A nanobody against the Sulfurimonas UPF0235 protein FJR47_04130

The starting nanobody lies across strands and loops of its target, the UPF0235 protein FJR47_04130 from Sulfurimonas, with all three CDRs making contact. Structures and outcomes here are all computed, so every verdict reflects a prediction and no affinity has been measured.

The target sequence, possibly one domain of the protein: MKARDLECIFYEWDRDVLVLNILGTPAAKRDVIGKVRGNQLKVSVKAQPEGGRATDYMVSFLAKEFGVSASNIEVVYGRESIHKQLRIKAPKKLPKVIEYK

The starting nanobody: QVQLVESGGGLVQAGGSLRLSCTASGRTLGNFAIAWFRQAPGKEREFLATVTWRDGETYYMDSVKGRFTISRDKGKNTVYLQMDSLKPEDTAVYYCTAYNLGRFGKEYWGQGTQVTVSS

Modelled complex:
Amino acid sequence: MKARDLECIFYEWDRDVLVLNILGTPAAKRDVIGKVRGNQLKVSVKAQPEGGRATDYMVSFLAKEFGVSASNIEVVYGRESIHKQLRIKAPKKLPKVIEYK
Amino acid sequence: QVQLVESGGGLVQAGGSLRLSCTASGRTLGNFAIAWFRQAPGKEREFLATVTWRDGETYYMDSVKGRFTISRDKGKNTVYLQMDSLKPEDTAVYYCTAYNLGRFGKEYWGQGTQVTVSS
């Protein structure tokens, strides 16, 4: 796989919506946006993995990190999986690994 | 429009090995993540291992690290789970899943294949 094929692979902009691929880790020691792993961003949260509760917790955590309300984050898939795709509308803050559109 | 079909399950004695296969049809896998899950009777689904299709990066849960190996064969559009040193606790239905990591993502699940490990 060429380096340019990996560029922006874990996220993509759809107009003002950030489409973000996540590899989630529930029941972690801390809430943290971790390193990029291939085509996904690792995100760890303290919440226990019960149904969709860890995902709801992660959405709340990410809402703060991206400077949006939780209602501006859509879980496209993976509510009960470690593999998740989120759509974050008009984020006001970004981690350094994500470039503004 | 991705169909996933698991195969390779069966009955095996403790300490034995099996290789599960997951073949995708309908389209070639591009920017996808592929994973194996299992579910034992009366228990919640358990994530085991994942591989990215494009670059082949893997991630394993501690419970199976060192015993299970996930791999892919791009030519056959197939992902494998090599399971070694099997224990009765590994008895479950094993599911292949696929996640489209593109702009309009989607998840796909196979029907599952039974693995039974006898003592």

Numbering runs sequentially along each chain, and every replacement is in the nanobody. CDR3 reaches target Glu12, Tyr77 and Gln85, while CDR2 meets target Arg37, Gly38 and His83. This design is our first running best.

We begin with Tyr59Arg + Gly102Asp + Glu107Gln. Tyr59 grazes target Leu23, Thr25 and Lys42, Gly102's backbone hydrogen-bonds to target Gln85, and Glu107 rests on target Tyr77. The candidate comes out far behind in the prediction, with no reliable pose. Arginine near target Lys42 may be repelled, though any of the three could be responsible.

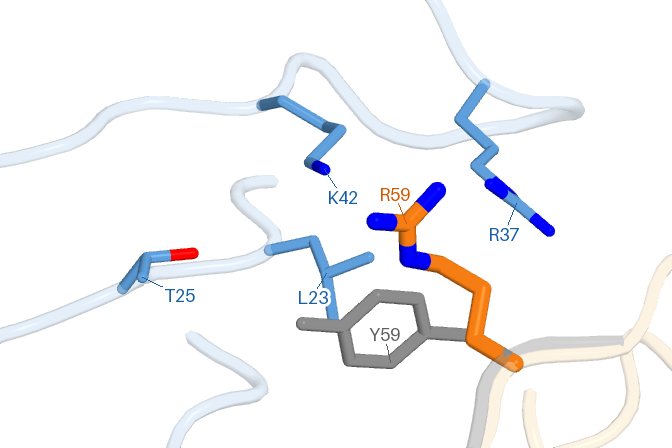
Tyr59Arg overlaid on the earlier pose near target Leu23, Arg37 and Lys42, with the old side chain gray, the new one orange and target residues blue. Throughout, dashed lines are the polar contacts of just the one model drawn; the text counts only contacts that most of the models share.

Next is Arg54Ile + Glu57Asp + Phe104Tyr. Arg54 brushes target Ile9, Glu57 hydrogen-bonds to the backbone of target Gly38, and Phe104 skims target Asp14, Gln85 and Arg87. This combination is expected to enhance affinity and becomes the running best. Asp57 keeps the hydrogen bond and adds a salt bridge to target Arg37, while Ile54 and Tyr104 touch only lightly. The shorter acid may place its charge better.

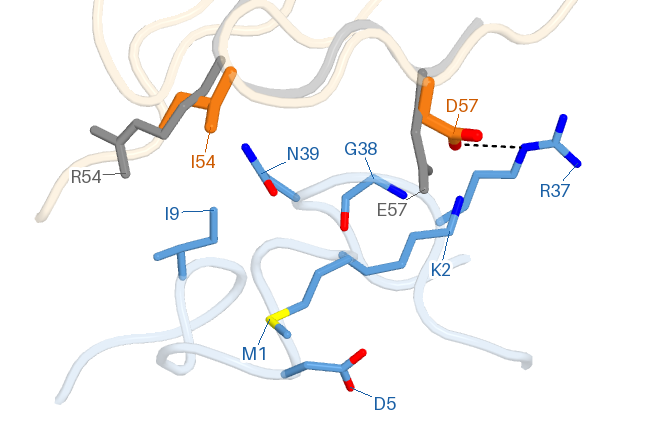
Glu57Asp and Arg54Ile beside target Ile9, Arg37, Gly38 and Asn39.

Now consider Leu101Tyr + Tyr104Pro. Leu101 lies against target Asn21, Asn39 and Gln40, and Tyr104 lightly touches target Asp14 and Gln85. The pair is expected to reduce affinity sharply. No convincing pose emerges, perhaps because proline constrains the CDR3 backbone or tyrosine crowds the site.

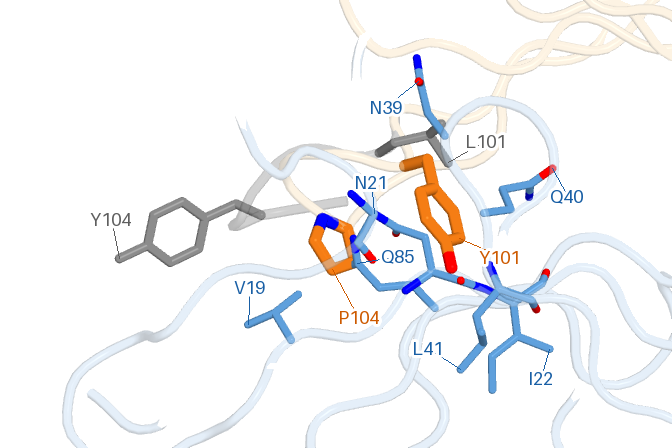
Leu101Tyr and Tyr104Pro overlaid on the earlier pose near target Asn21, Gln40 and Gln85.

Asn100Thr + Arg103Glu + Gly105His stays within CDR3. The backbones of Asn100 and Gly105 hydrogen-bond to target Tyr77 and Gln85 respectively, and Arg103 forms a salt bridge with target Glu12 while lying against Asp14. The prediction puts this candidate far behind, its placement uncertain. An acid facing the target's acids is a likely liability.

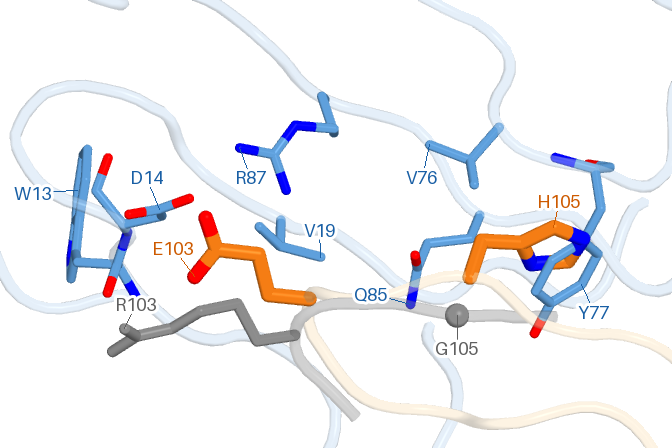
Arg103Glu and Gly105His overlaid on the earlier pose near target Asp14, Tyr77 and Gln85.

Then comes Thr50Ile + Ile54Leu + Tyr99Ile. Thr50 hydrogen-bonds to target His83, Ile54 grazes target Ile9, and Tyr99 packs against target Tyr77 and His83 while hydrogen-bonding to Ser81. Affinity is expected to drop steeply, and the pose is unresolved. Isoleucine has no hydroxyl, so both side-chain hydrogen bonds would presumably disappear.

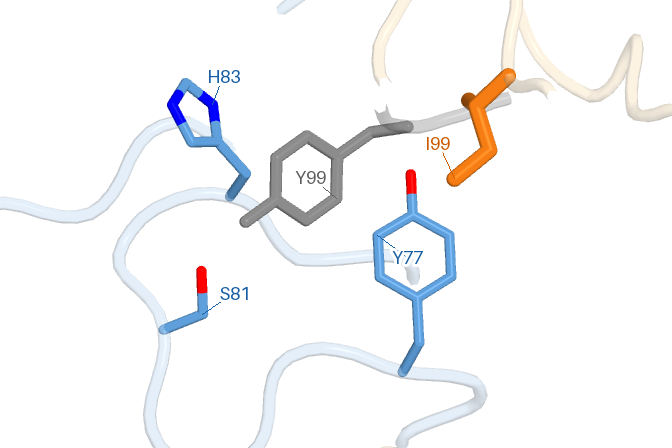
Tyr99Ile with target Tyr77, Ser81 and His83.

Tyr99Pro + Asn100Tyr + Leu101Ile alters consecutive residues that meet the target around Tyr77, His83 and Asn21. It comes out far behind in the prediction, without a dependable pose. Losing the ring at 99 and stiffening the loop could both contribute.

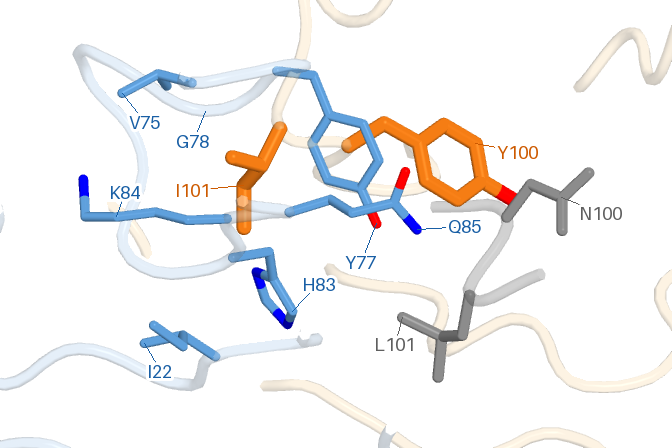
Leu101Ile and Asn100Tyr overlaid on the earlier pose near target Tyr77, His83 and Gln85.

In Tyr59Arg + Tyr99Val + Tyr104Glu, three tyrosines change. Tyr59 by now packs against target Leu23, Arg37 and Lys42, Tyr99 meets target Tyr77, Ser81 and His83, and Tyr104 remains peripheral. This is expected to reduce affinity greatly, and no pose is trustworthy. Arg59 would face positive neighbours, and valine probably cannot span the space Tyr99 fills.

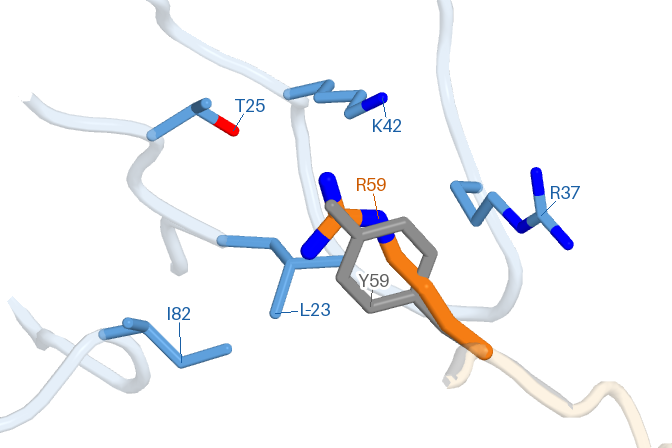
Tyr59Arg overlaid on the earlier pose near target Leu23, Arg37, Lys42 and Ile82.

We turn to CDR1 with Asn31Ile + Ile34Val. Asn31 hydrogen-bonds to target Asn39 and the backbone of Ile9, whereas Ile34 has no stable contact. The candidate comes out ahead in the prediction and takes over as the running best. Neither new residue holds the target, but the pose shifts: nanobody Phe32 meets target Gln40 and Phe37 meets target Glu80, while Asp57 loses its bond to target Gly38. The benefit therefore seems indirect.

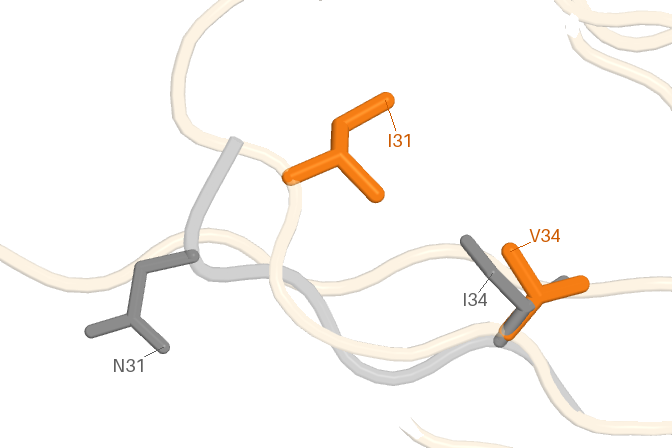
Asn31Ile and Ile34Val with the old binder overlaid on the new pose, and no target residue close enough to draw.

Next we have Tyr99Trp + Gly102Asp + Gly105Phe. Tyr99 sits against target Tyr77, Ser81 and His83, and both glycines bond to target Gln85 through their backbones. A large reduction in affinity is expected, with no settled pose. The added bulk may keep the loop from approaching that target strand.

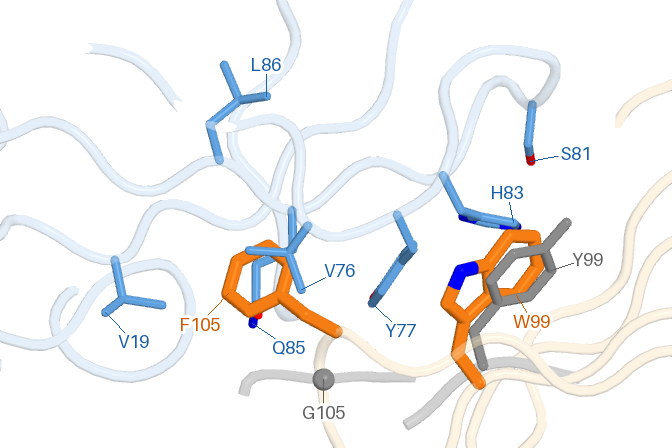
Tyr99Trp and Gly105Phe overlaid on the earlier pose near target Tyr77, His83 and Gln85.

For Tyr59Glu + Leu101Asn + Glu107Ser, the outgoing Tyr59 touches target Leu23 and Ile82, Leu101 touches target Asn21 and Asn39, and Glu107 touches target Tyr77. The result falls far behind in the prediction and cannot be placed reliably. Candidates with either charge at 59 have now fared poorly, suggesting that the ring's hydrophobic packing matters.

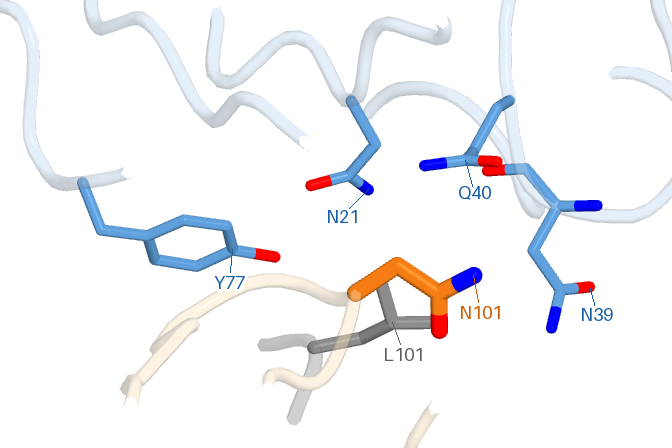
Leu101Asn overlaid on the earlier pose near target Asn21, Asn39 and Gln40.

Asp57Tyr + Gly102Ser + Gly105Met replaces the acid paired with target Arg37 and both glycines bonded to target Gln85. It is expected to reduce affinity substantially. In a shifted pose, Tyr57 reaches target Leu23, Arg37 and Lys42, and Met105 lies along target Tyr77 and His83 through Gln85. Yet the salt bridge and both backbone bonds vanish, as does the pairing of nanobody Arg45 with target Glu80. The new packing apparently cannot compensate.

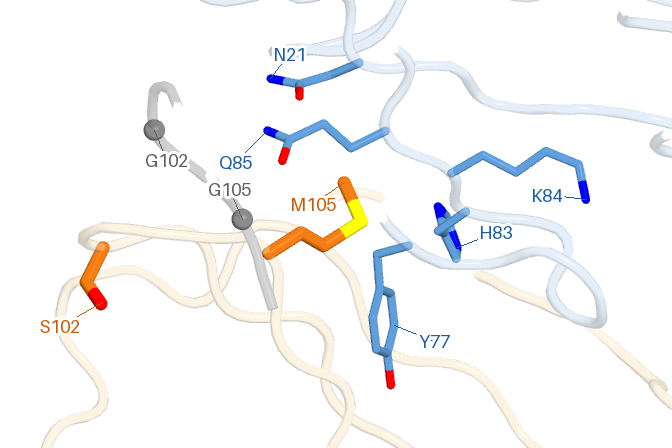
Gly105Met and Gly102Ser near target Asn21, Tyr77, His83 and Gln85.

Now take Phe32Ile + Tyr104Gly + Gly105Ala. Phe32 rests on target Gln40 and His83, Tyr104 on target Val76 and Arg87, and Gly105 bonds to target Gln85. This candidate comes out behind in the prediction. Ile32 touches target Asn39 and Gln40, Gly104 loses contact, and Ala105 trades the backbone bond for packing on target Tyr77. Even a methyl group may displace this stretch, although the lost rings could matter too.

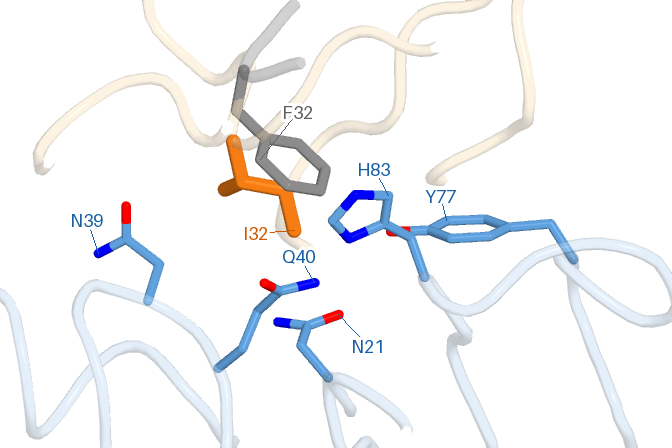
Phe32Ile near target Asn39, Gln40 and His83.

With Leu29Ser + Gly56Asp + Leu101Glu, only Leu101 starts in steady contact, against target Asn21 and Asn39. The combination is expected to enhance affinity, making it the running best. Ser29 and Asp56 remain out of contact, Glu101 merely brushes target Asn39, and nanobody Asn100 loses its bond to target Tyr77. These contacts do not explain the gain.

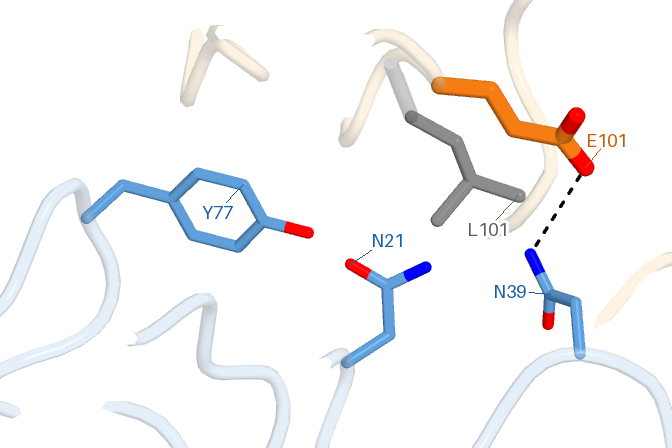
Leu101Glu near target Asn21, Asn39 and Tyr77.

Ile54Leu + Gly102Lys + Lys106Arg follows. Ile54 lies on target Gly38 and Asn39, Gly102 bonds to target Gln85, and Lys106 skims target Tyr77. The prediction comes out about level, so the running best stays. Leu54 moves onto target Arg37, Arg106 remains marginal, and Lys102 preserves the backbone bond. Position 102 can apparently accept a side chain when that bond survives.

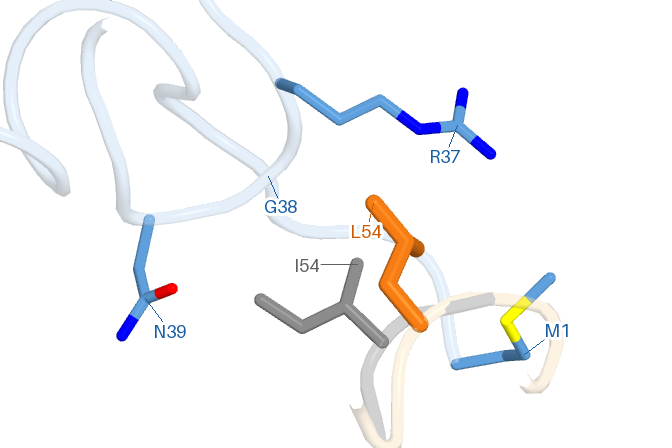
Ile54Leu near target Arg37, Gly38 and Asn39.

In Phe32His + Ile54Val + Arg103Tyr, Phe32 and Ile54 start out flanking target Asn39, and Arg103 forms salt bridges with target Glu12 and Asp14. The candidate lands far behind in the prediction, with no credible pose. Tyrosine cannot balance those acids, which is a plausible cause.

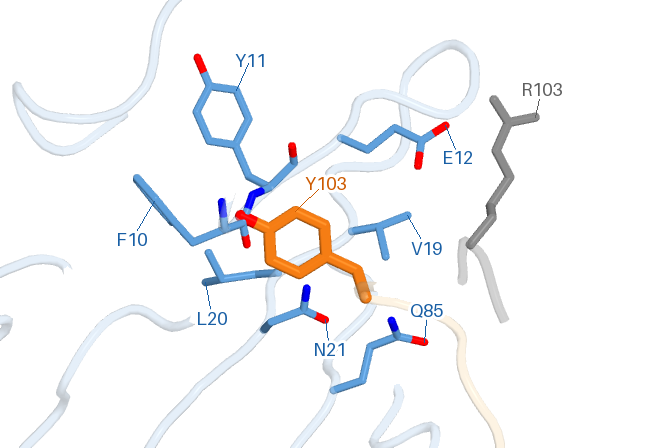
Arg103Tyr overlaid on the earlier pose near target Glu12, Val19 and Gln85.

Thr50Arg + Asp57Tyr acts on CDR2, where Thr50 packs against target Ile82 and hydrogen-bonds to His83, and Asp57 pairs with target Arg37. The pair is expected to reduce affinity greatly, leaving the pose undetermined. Arginine may be too large for that site, and tyrosine gives up the charge pairing.

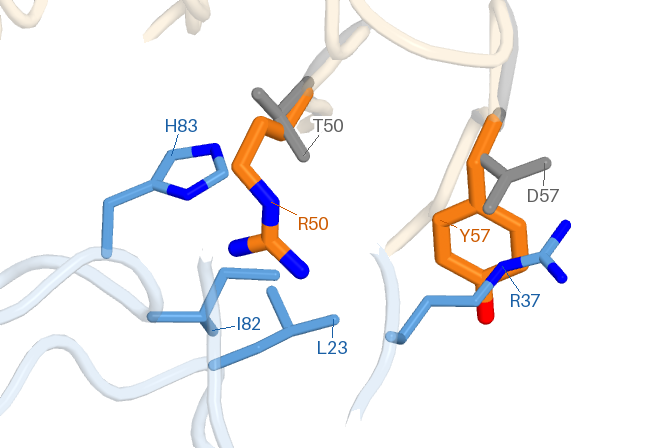
Thr50Arg and Asp57Tyr overlaid on the earlier pose near target Arg37, Ile82 and His83.

The overall best carries Leu29Ser + Asn31Ile + Ile34Val + Arg54Ile + Gly56Asp + Glu57Asp + Leu101Glu + Phe104Tyr. It comes out far ahead of the start in the prediction, with a confidently modelled interface.

Its sequence: QVQLVESGGGLVQAGGSLRLSCTASGRTSGIFAVAWFRQAPGKEREFLATVTWIDDDTYYMDSVKGRFTISRDKGKNTVYLQMDSLKPEDTAVYYCTAYNEGRYGKEYWGQGTQVTVSS

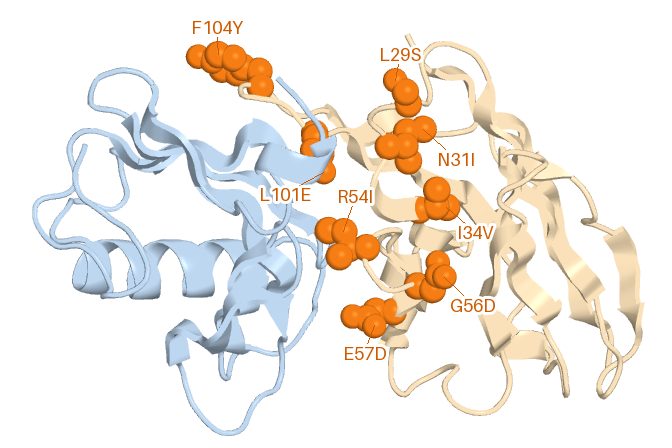
The final complex, with the target pale blue, the binder pale orange and side chains that differ from the start as orange spheres.

So what does this target want? Because replacements came in groups, each preference is an inference. The predictions favor complementary charges: nanobody Arg103 facing target Glu12 and Asp14, and Asp55 and Asp57 facing target Arg37. In the framework, Glu44 and Arg45 pair with target Arg53 and Glu80.

Around target Tyr77, Ser81, Ile82 and His83, they favor a small hydroxyl side chain at nanobody position 50 and tyrosine at 99, supported by Tyr59, Phe37 and Phe47. Nanobody Phe32 and Ile54 supply nonpolar packing near target Asn39, and Tyr104 meets target Arg87. The CDR3 backbone should keep its bonds to target Gln85, with glycine at 105 and some latitude at 102.

The predictions argue against removing the charges at nanobody positions 57 and 103, placing a charge at 59, enlarging 50 or 105, replacing Tyr99, or putting proline into CDR3.